The starting design is a 79-residue helical minibinder against a fibronectin type-III domain-containing protein from Caldanaerobacter subterraneus subsp. tengcongensis.

Target: MTVPDEPVGFWVESIPGNDHTLLLTWSETKGAKYYEIYLVSDSTYKFIASTDKLEYYVTNLSPNTKYTFALIAVNELGPSNFVTASSTTDRGGHHHHHH

Starting design: NESLKSLRKKLEQAYKKFEKDLKKALKNGDLVKAREVIFNAFARLQELLQKTGDPEQKKLIKRFIKIIRKVWAEVFKNQ

Here is the predicted structure of the unmutated complex.
């Protein structure tokens, strides 16, 4: 028995119209019992949450700001290697561009 | 060699600080802080491993990663 595999498919998405929230999604990881999410700031990692789901909404963020998160899968033997992903929160206010 | 000996000394010093910080967090019952202390130690080792090319240095870093994983497992075995 080993620690879980390194997570794959880790994405961080902005949410149009919501400048304080980012959506984190990832794929089911072989050997994982649950996952942990950390906010990456320079050389430090701040615990955000643990979950057994494959998605998580991180709230209370600043608008128009890039955030980097680390994700690990965890089982009884400990954590997998971590992976990171980044995105920028929505600018807030009105958007004048049409697509 | 001197490069490997220097790395070992640095890792041992960092481990002593890690142990002190973890024991303090656990004494205070601060499990969020304990989790952060362990993960930050783990993350620094993973980052260092990724930047290290020398096979003997990699082996040494991997040993400390295994130690940190065991500490994590012991601290949170009932989570």
């Amino acid at each position: 028995m080993t620690v879980p595999d390194e997570p794959v498919g880790f994405w961080v998405e902005s949410i149009p119209g919501n400048d304080h929230t980012l959506l984190l999604t990832w794929s089911e990881t072989k050997g994982a019992k649950y996952y942990e999410i950390y906010l990456v700031s320079d050389s430090t990692y701040k615990f955000i949450a643990s979950t057994d789901k494959l998605e998580y909404y991180v709230t209370n963020l600043s608008p128009n700001t890039k955030y980097t998160f680390a994700l690990i899968a965890v089982n009884e033997l400990g954590p997998s290697n971590f992976v990171t992903a980044s995105s920028t929160t929505d600018r807030g206010g009105h958007h004048h561009h049409h697509h | 060699n001197e490069s490997l000996k220097s790395l070992r000394k640095k890792l041992e010093q960092a481990y002593k600080k890690f142990e002190k910080d973890l024991k303090k967090a656990l004494k205070n019952g601060d499990l969020v802080k304990a989790r952060e202390v362990i993960f930050n130690a783990f993350a620094r080792l993973q980052e260092l491993l990724q930047k290290t090319g020398d096979p003997e240095q990699k082996k040494l870093i991997k040993r400390f990663i295994k130690i940190i994983r065991k500490v994590w497992a012991e601290v949170f075995k009932n989570q």

The binder's second helix lies across the target's strands, against Y38, Y45 and F47, and extends to the loop bearing N81 and F82. Its third helix covers the target from V74 to P79. All structures and changes in binding described here are computed, and none has been checked by experiment.

## Mutant 1

R35→L/E36→M/N40→S/A73→F replaces a salt bridge to target E36, hydrogen bonds to the backbone of target F47 and Y45, and a small contact with target L77. It is predicted to weaken binding greatly. No reliable pose emerges, perhaps because too many polar anchors go at once.

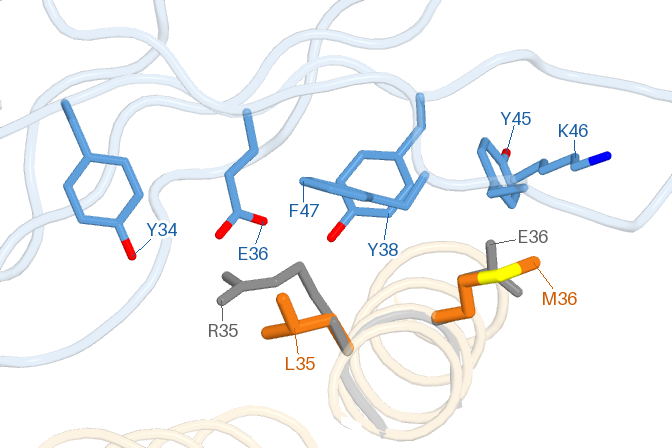
R35→L/E36→M laid onto the earlier design's pose near target E36, K46 and F47, with old side chains gray, new ones orange and target residues blue. Here and below, any dashes link polar atoms that lie close in one sampled model; the discussion ignores those that don't recur across predictions.

## Mutant 2

In R35→K/N40→D/F42→W/E47→Y, the old residues pair with target E36, hydrogen-bond to target Y45 (N40 and E47) and rest on target P79 to N81 (F42). Predicted binding weakens sharply. K35 keeps the salt bridge and W42 meets target P79 and F82, but both bonds to Y45 vanish, and binder R69 leaves P79. Aspartate lacks asparagine's amide donor, which may explain part of the loss.

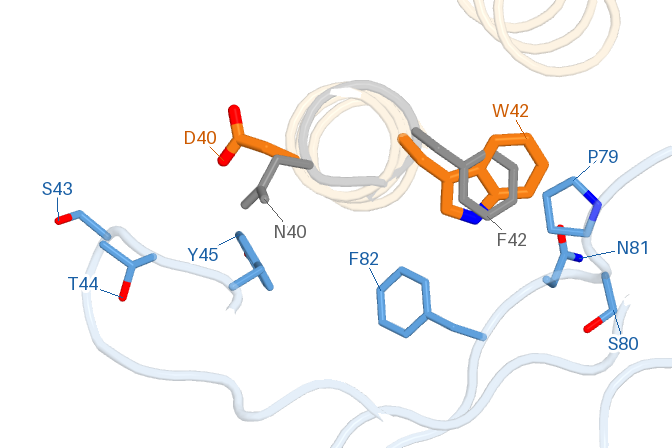
F42→W/N40→D beside target Y45, P79 and F82.

## Mutant 3

Q46→N/A73→S shortens a glutamine bonded to the backbone of target F82 and adds a hydroxyl beside target L77. The pair is predicted to weaken binding. S73 bonds to the backbone of target E76, but N46 only grazes N81 and F82, probably falling short of glutamine's reach.

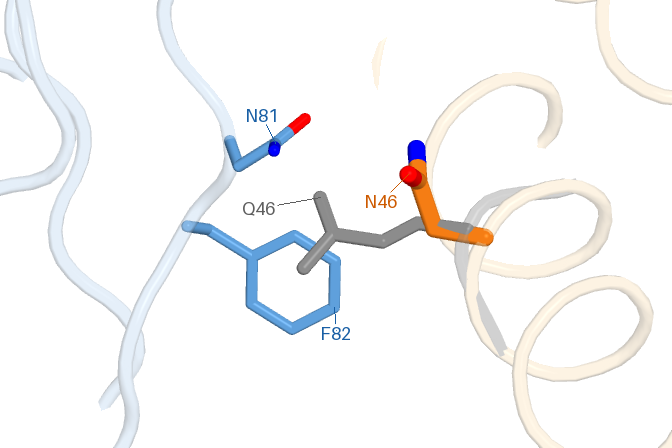
Q46→N beside target N81 and F82.

## Mutant 4

F39→L/F42→M/R44→E/L48→A removes rings lying against target Y38, Y45, I72 and F82 (F39) and P79 to N81 (F42); the other two residues have no lasting target contact. A large weakening of binding is predicted. L39 misses target Y45, M42 hardly engages, and binder E47 loses its bond to Y45. The looser fit may matter, though no mutation is isolated.

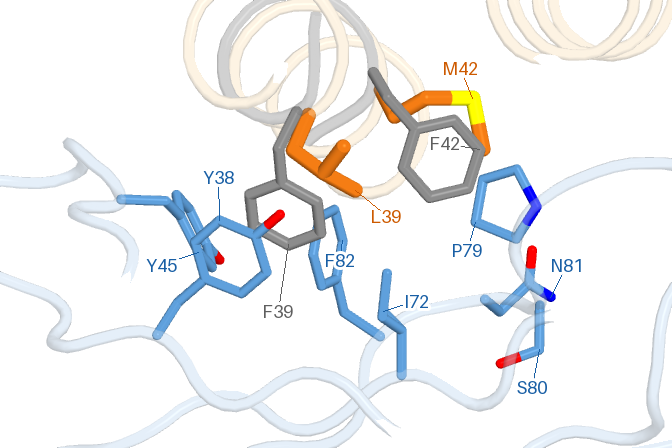
F39→L/F42→M among target Y38, Y45, P79 and F82.

## Mutant 5

A43→H/Q46→N changes the alanine tucked against target Y45 and F82, along with the glutamine bonded to F82's backbone. It is predicted to weaken binding severely, and the pose is uncertain. Since Q46→N fares less badly in mutant 3, crowding by histidine is a plausible extra cost.

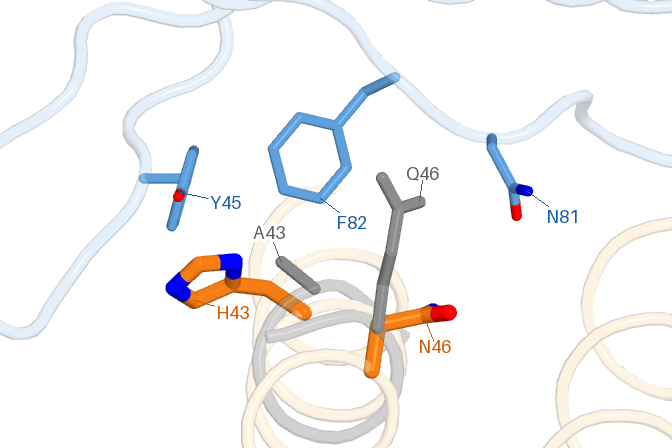
A43→H/Q46→N near target Y45, N81 and F82.

## Mutant 6

E36→Q/F39→L/Q46→D/R69→I alters the residues bonded to the backbone of target F47, F82 and P79, plus the ring facing target Y38 and Y45. Modelled binding is far weaker, with no dependable placement. Isoleucine cannot form side-chain hydrogen bonds and aspartate is a poor donor, so anchors are probably lost.

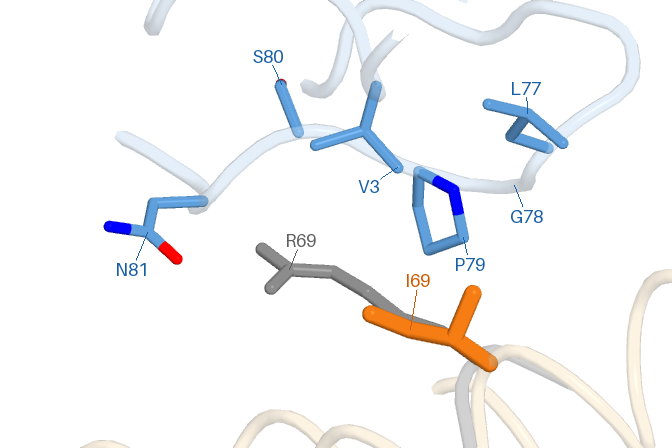
R69→I laid onto the earlier design's pose near target V3, P79 and N81.

## Mutant 7

F42→L/L49→D trims the ring on target P79, S80 and N81 and puts a charge in place of a leucine with no stable target contact. This is predicted to strengthen binding, and both mutations carry into the best design so far. L42 touches only P79, D49 stays clear, and binder R44 gains a bond to the backbone of target S43. With some packing also lost, the contacts do not clearly explain the gain.

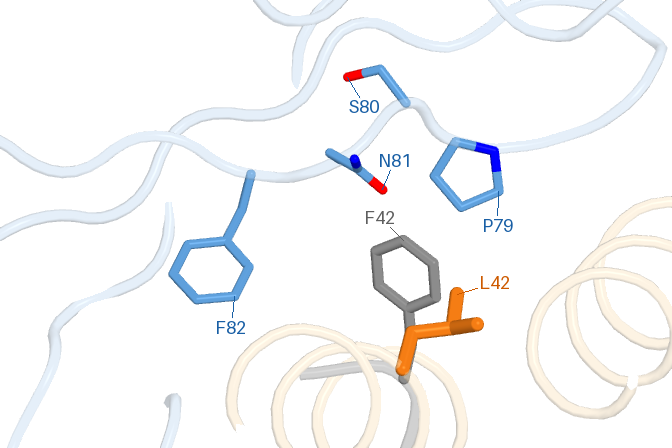
F42→L beside target P79, S80 and N81.

## Mutant 8

E36→L/Q46→E changes the residues bonded to the backbone of target F47 and F82. It is predicted to weaken binding greatly against the best design so far, and no trustworthy pose forms. Leucine has no polar group and glutamate lacks glutamine's donor, so both bonds may be at risk.

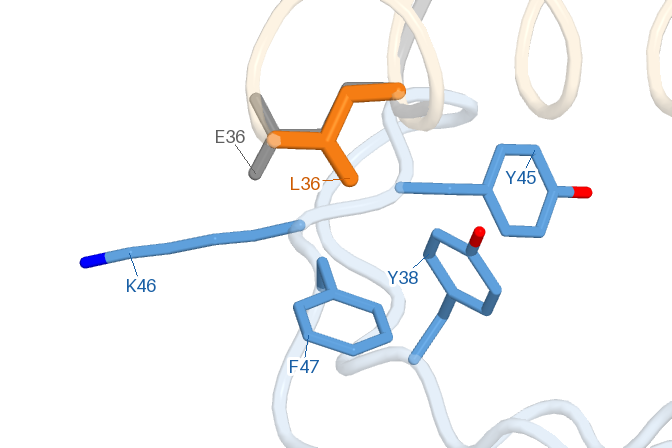
E36→L laid onto the earlier design's pose near target K46 and F47.

## Mutant 9

R35→H/A43→Y/E47→Q/A73→W replaces the partners of target E36 (R35) and Y45 (E47), and enlarges the alanines against target Y45 and F82 (A43) and L77 (A73). Computed binding falls steeply. The pose is unresolved; large rings where methyl groups sat could hold the helices off the target.

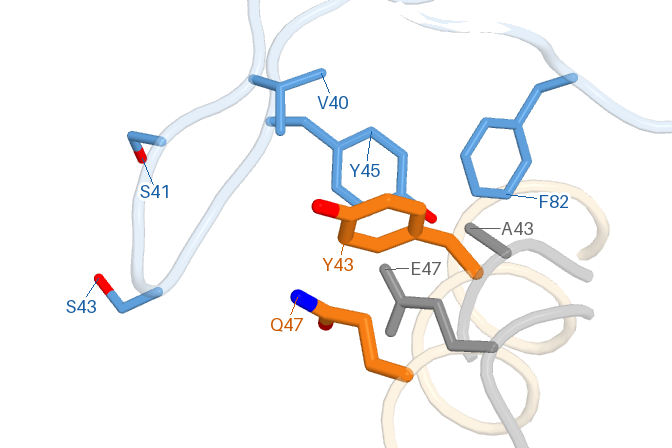
A43→Y/E47→Q near target S43, Y45 and F82.

## Mutant 10

E36→D/R44→K/E47→R/R69→M changes residues that hydrogen-bond to the target at F47, S43, Y45, and P79 with N81, respectively. The prediction is much weaker binding, without a settled pose. Disturbing polar contacts all along the interface is a likely cause, but their shares cannot be separated.

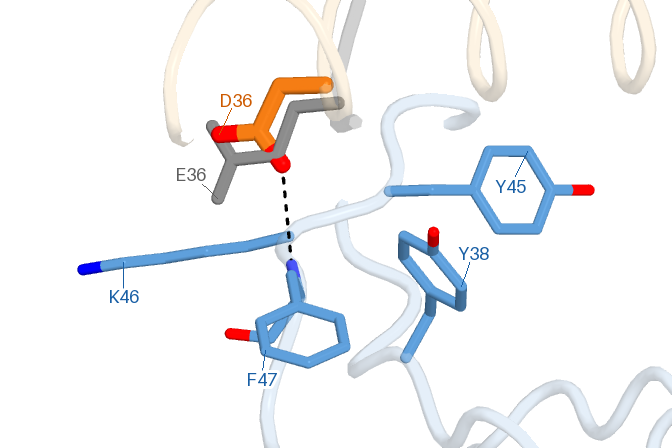
E36→D near target K46 and F47.

## Mutant 11

E36→D/R69→Q shortens the glutamate lying on target K46 and F47 and neutralizes the arginine reaching target V3, P79 and N81. It is predicted to weaken binding sharply. Both backbone bonds survive, but D36 loses its packing and Q69 the bond to N81. Binder V32 and L42 also slip off target F47 and P79, suggesting a looser fit overall.

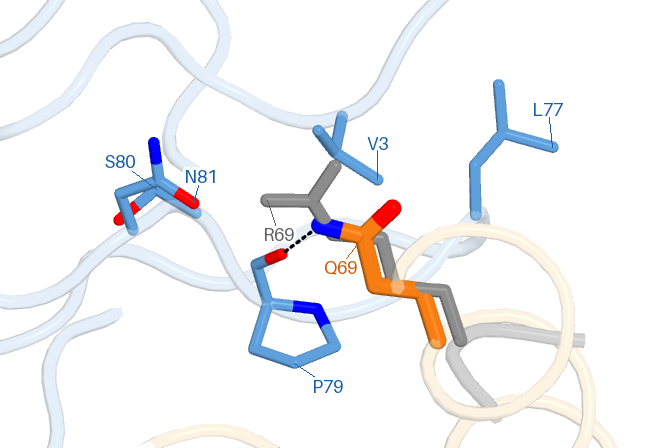
R69→Q beside target V3, P79 and N81.

## Mutant 12

F39→G/R69→Q removes the side chain covering target Y38, Y45, A70, I72 and F82, and again replaces the arginine bonded to target P79 and N81. Binding is predicted to weaken. G39 merely brushes F82, Q69 holds P79 but not N81, and binder E47 releases Y45. These losses, with little in return, may account for the decline.

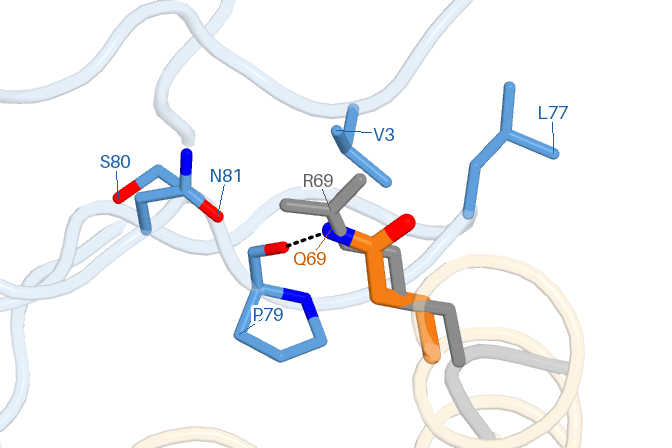
R69→Q with target V3, P79 and N81.

## Mutant 13

In V32→D/E36→T/E47→Q/W72→H, the first two residues touch target F47, E47 bonds to target Y45, and W72 lies on target E36, V74, G78 and P79. The mutant is predicted to strengthen binding and becomes the best design so far, with all four mutations kept.

D32 stays on F47, T36 preserves the backbone bond, and Q47 adds contact with target F82. H72 hydrogen-bonds to target E36 while still touching V74 and P79, and binder R35 gains a backbone bond to target Y38. A smaller, polar ring plausibly suits this partly acidic patch, though the credit belongs to the set.

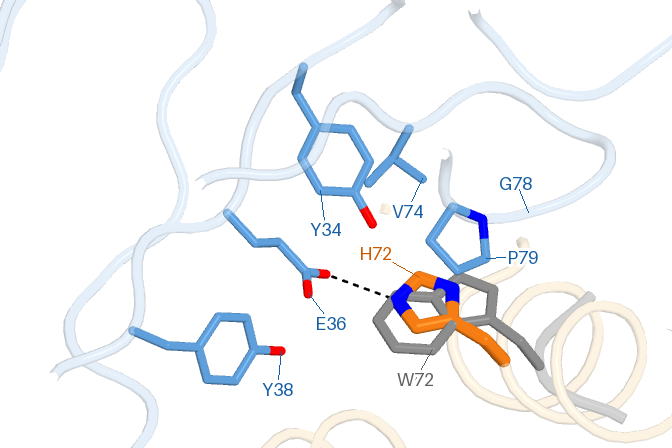
W72→H among target E36, V74 and P79.

## Mutant 14

N1→S/F39→G/I65→K/R69→Q changes two residues with no persistent target contact, N1 and I65, together with the ring over target Y38, Y45 and F82 and the arginine bonded to target P79 and N81. Predicted binding strengthens, and all four pass into the best design so far.

K65 bonds to N81 while Q69 holds the backbone of P79. Binder L42 regains P79, although G39 contributes little contact and Q47 leaves Y45 and F82. Lysine may take over the bond that went missing in mutant 12, but the background also differs, so this remains an inference.

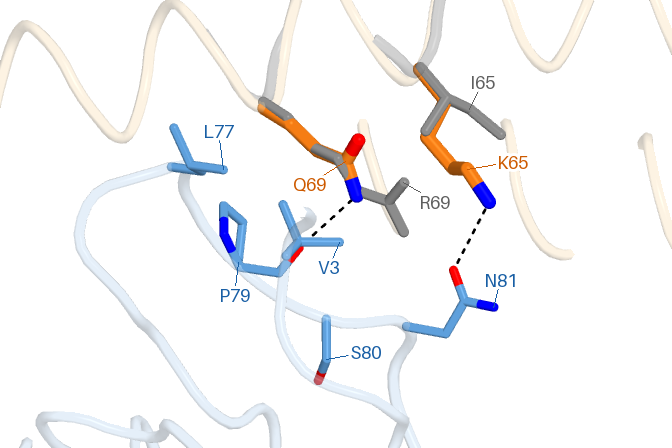
R69→Q/I65→K beside target V3, P79 and N81.

## Mutant 15

R35→Q/A43→F/R44→K/K65→D changes the arginine engaging target Y34, E36, Y38 and F47, the alanine against target Y45 and F82, an arginine skimming target T44, and the lysine bonded to target N81. It is predicted to weaken binding greatly. Q35 trades the salt bridge for a hydrogen bond, F43 loses F82, D65 makes no lasting contact, and binder Q69 loses its bond to target P79. Lost charge pairing and added bulk may both contribute.

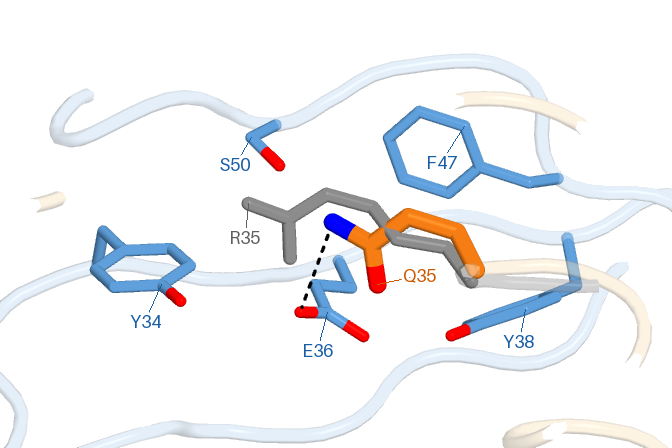
R35→Q near target Y34, E36 and F47.

## Mutant 16

D32→S/R35→K/G39→K/F76→L alters two residues on target F47, one also paired with target E36, plus a glycine close to target Y38 and F82 and a ring grazing target Y34. Binding is predicted to be far weaker, and no credible pose is found. K39 would bring a charge into an aromatic patch, and K35 may not reproduce arginine's spread of bonds.

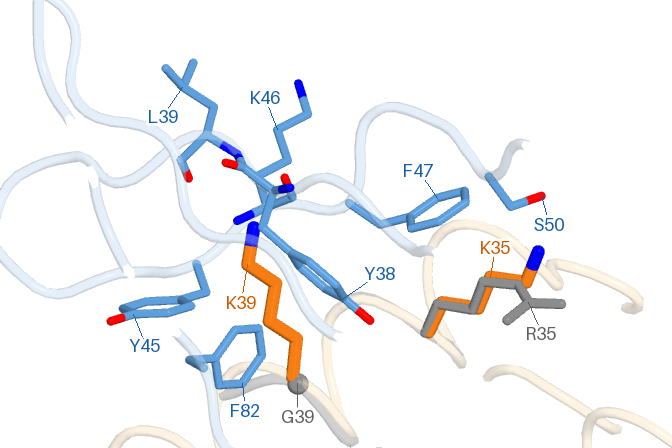
R35→K/G39→K laid onto the earlier design's pose near target Y38, Y45 and F47.

## Mutant 17

G39→L/A43→G/R44→G/Q79→H adds a side chain near target Y38 and F82, removes those touching target Y45 and F82 (A43) and skimming T44 (R44), and changes the terminal residue on target Y34. A large weakening is predicted. L39 meets target Y38, Y45 and I72, and H79 stays on Y34, but G43 scarcely makes contact and binder R35 loses its bonds to Y34 and Y38. Adjacent glycines may also destabilize the helix.

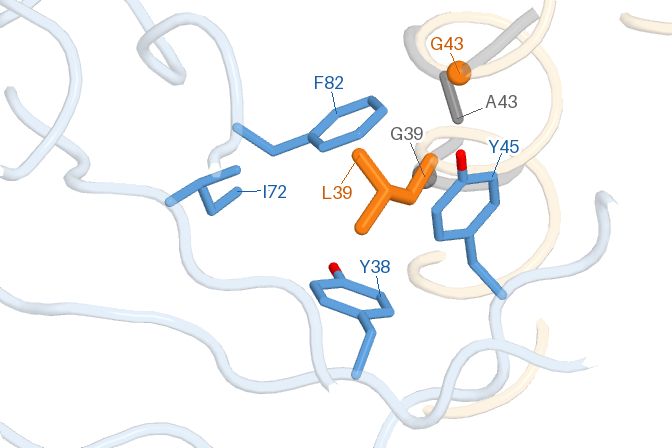
G39→L/A43→G among target Y38, Y45, I72 and F82.

## What the target wants

The best design overall is mutant 14, which includes the mutations of mutants 7 and 13. It has a confidently modelled interface and is predicted to bind far more strongly than the start.

Final design: SESLKSLRKKLEQAYKKFEKDLKKALKNGDLDKARTVIGNALARLQQLDQKTGDPEQKKLIKRFKKIIQKVHAEVFKNQ

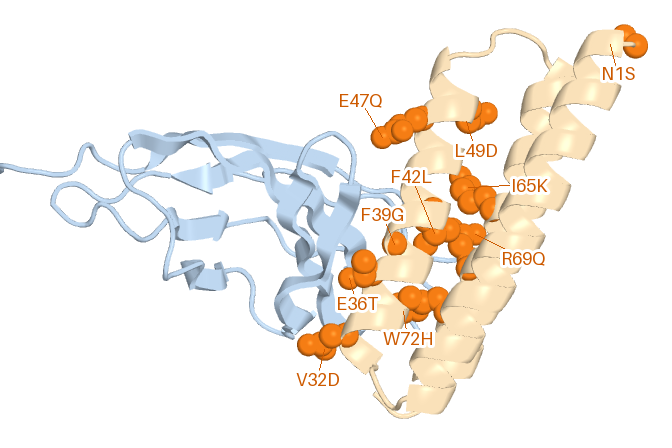
The final complex, with the target pale blue, the binder pale orange and side chains that differ from the start as orange spheres.

The predictions favor well-placed polar groups around modest nonpolar contacts, though every mutation was tested in company. On the binder's second helix, they favor arginine at 35 to pair with target E36, and T36, N40 and Q46 to bond to the backbone of target F47, Y45 and F82. Alanine at 43 fits against target Y45 and F82, and leucine at 42 suffices for target P79. Position 39 can do without its ring, at least in the final setting.

On the third helix, they favor K65 and Q69 as partners for target N81 and the backbone of P79, H72 for target E36, and alanine at 73 against target L77.

The predictions argue against bulk at binder positions 43 and 73, replacing R35 or N40, shortening or charging Q46, aspartate or a nonpolar residue at 36, and changing R69 without giving target N81 another partner.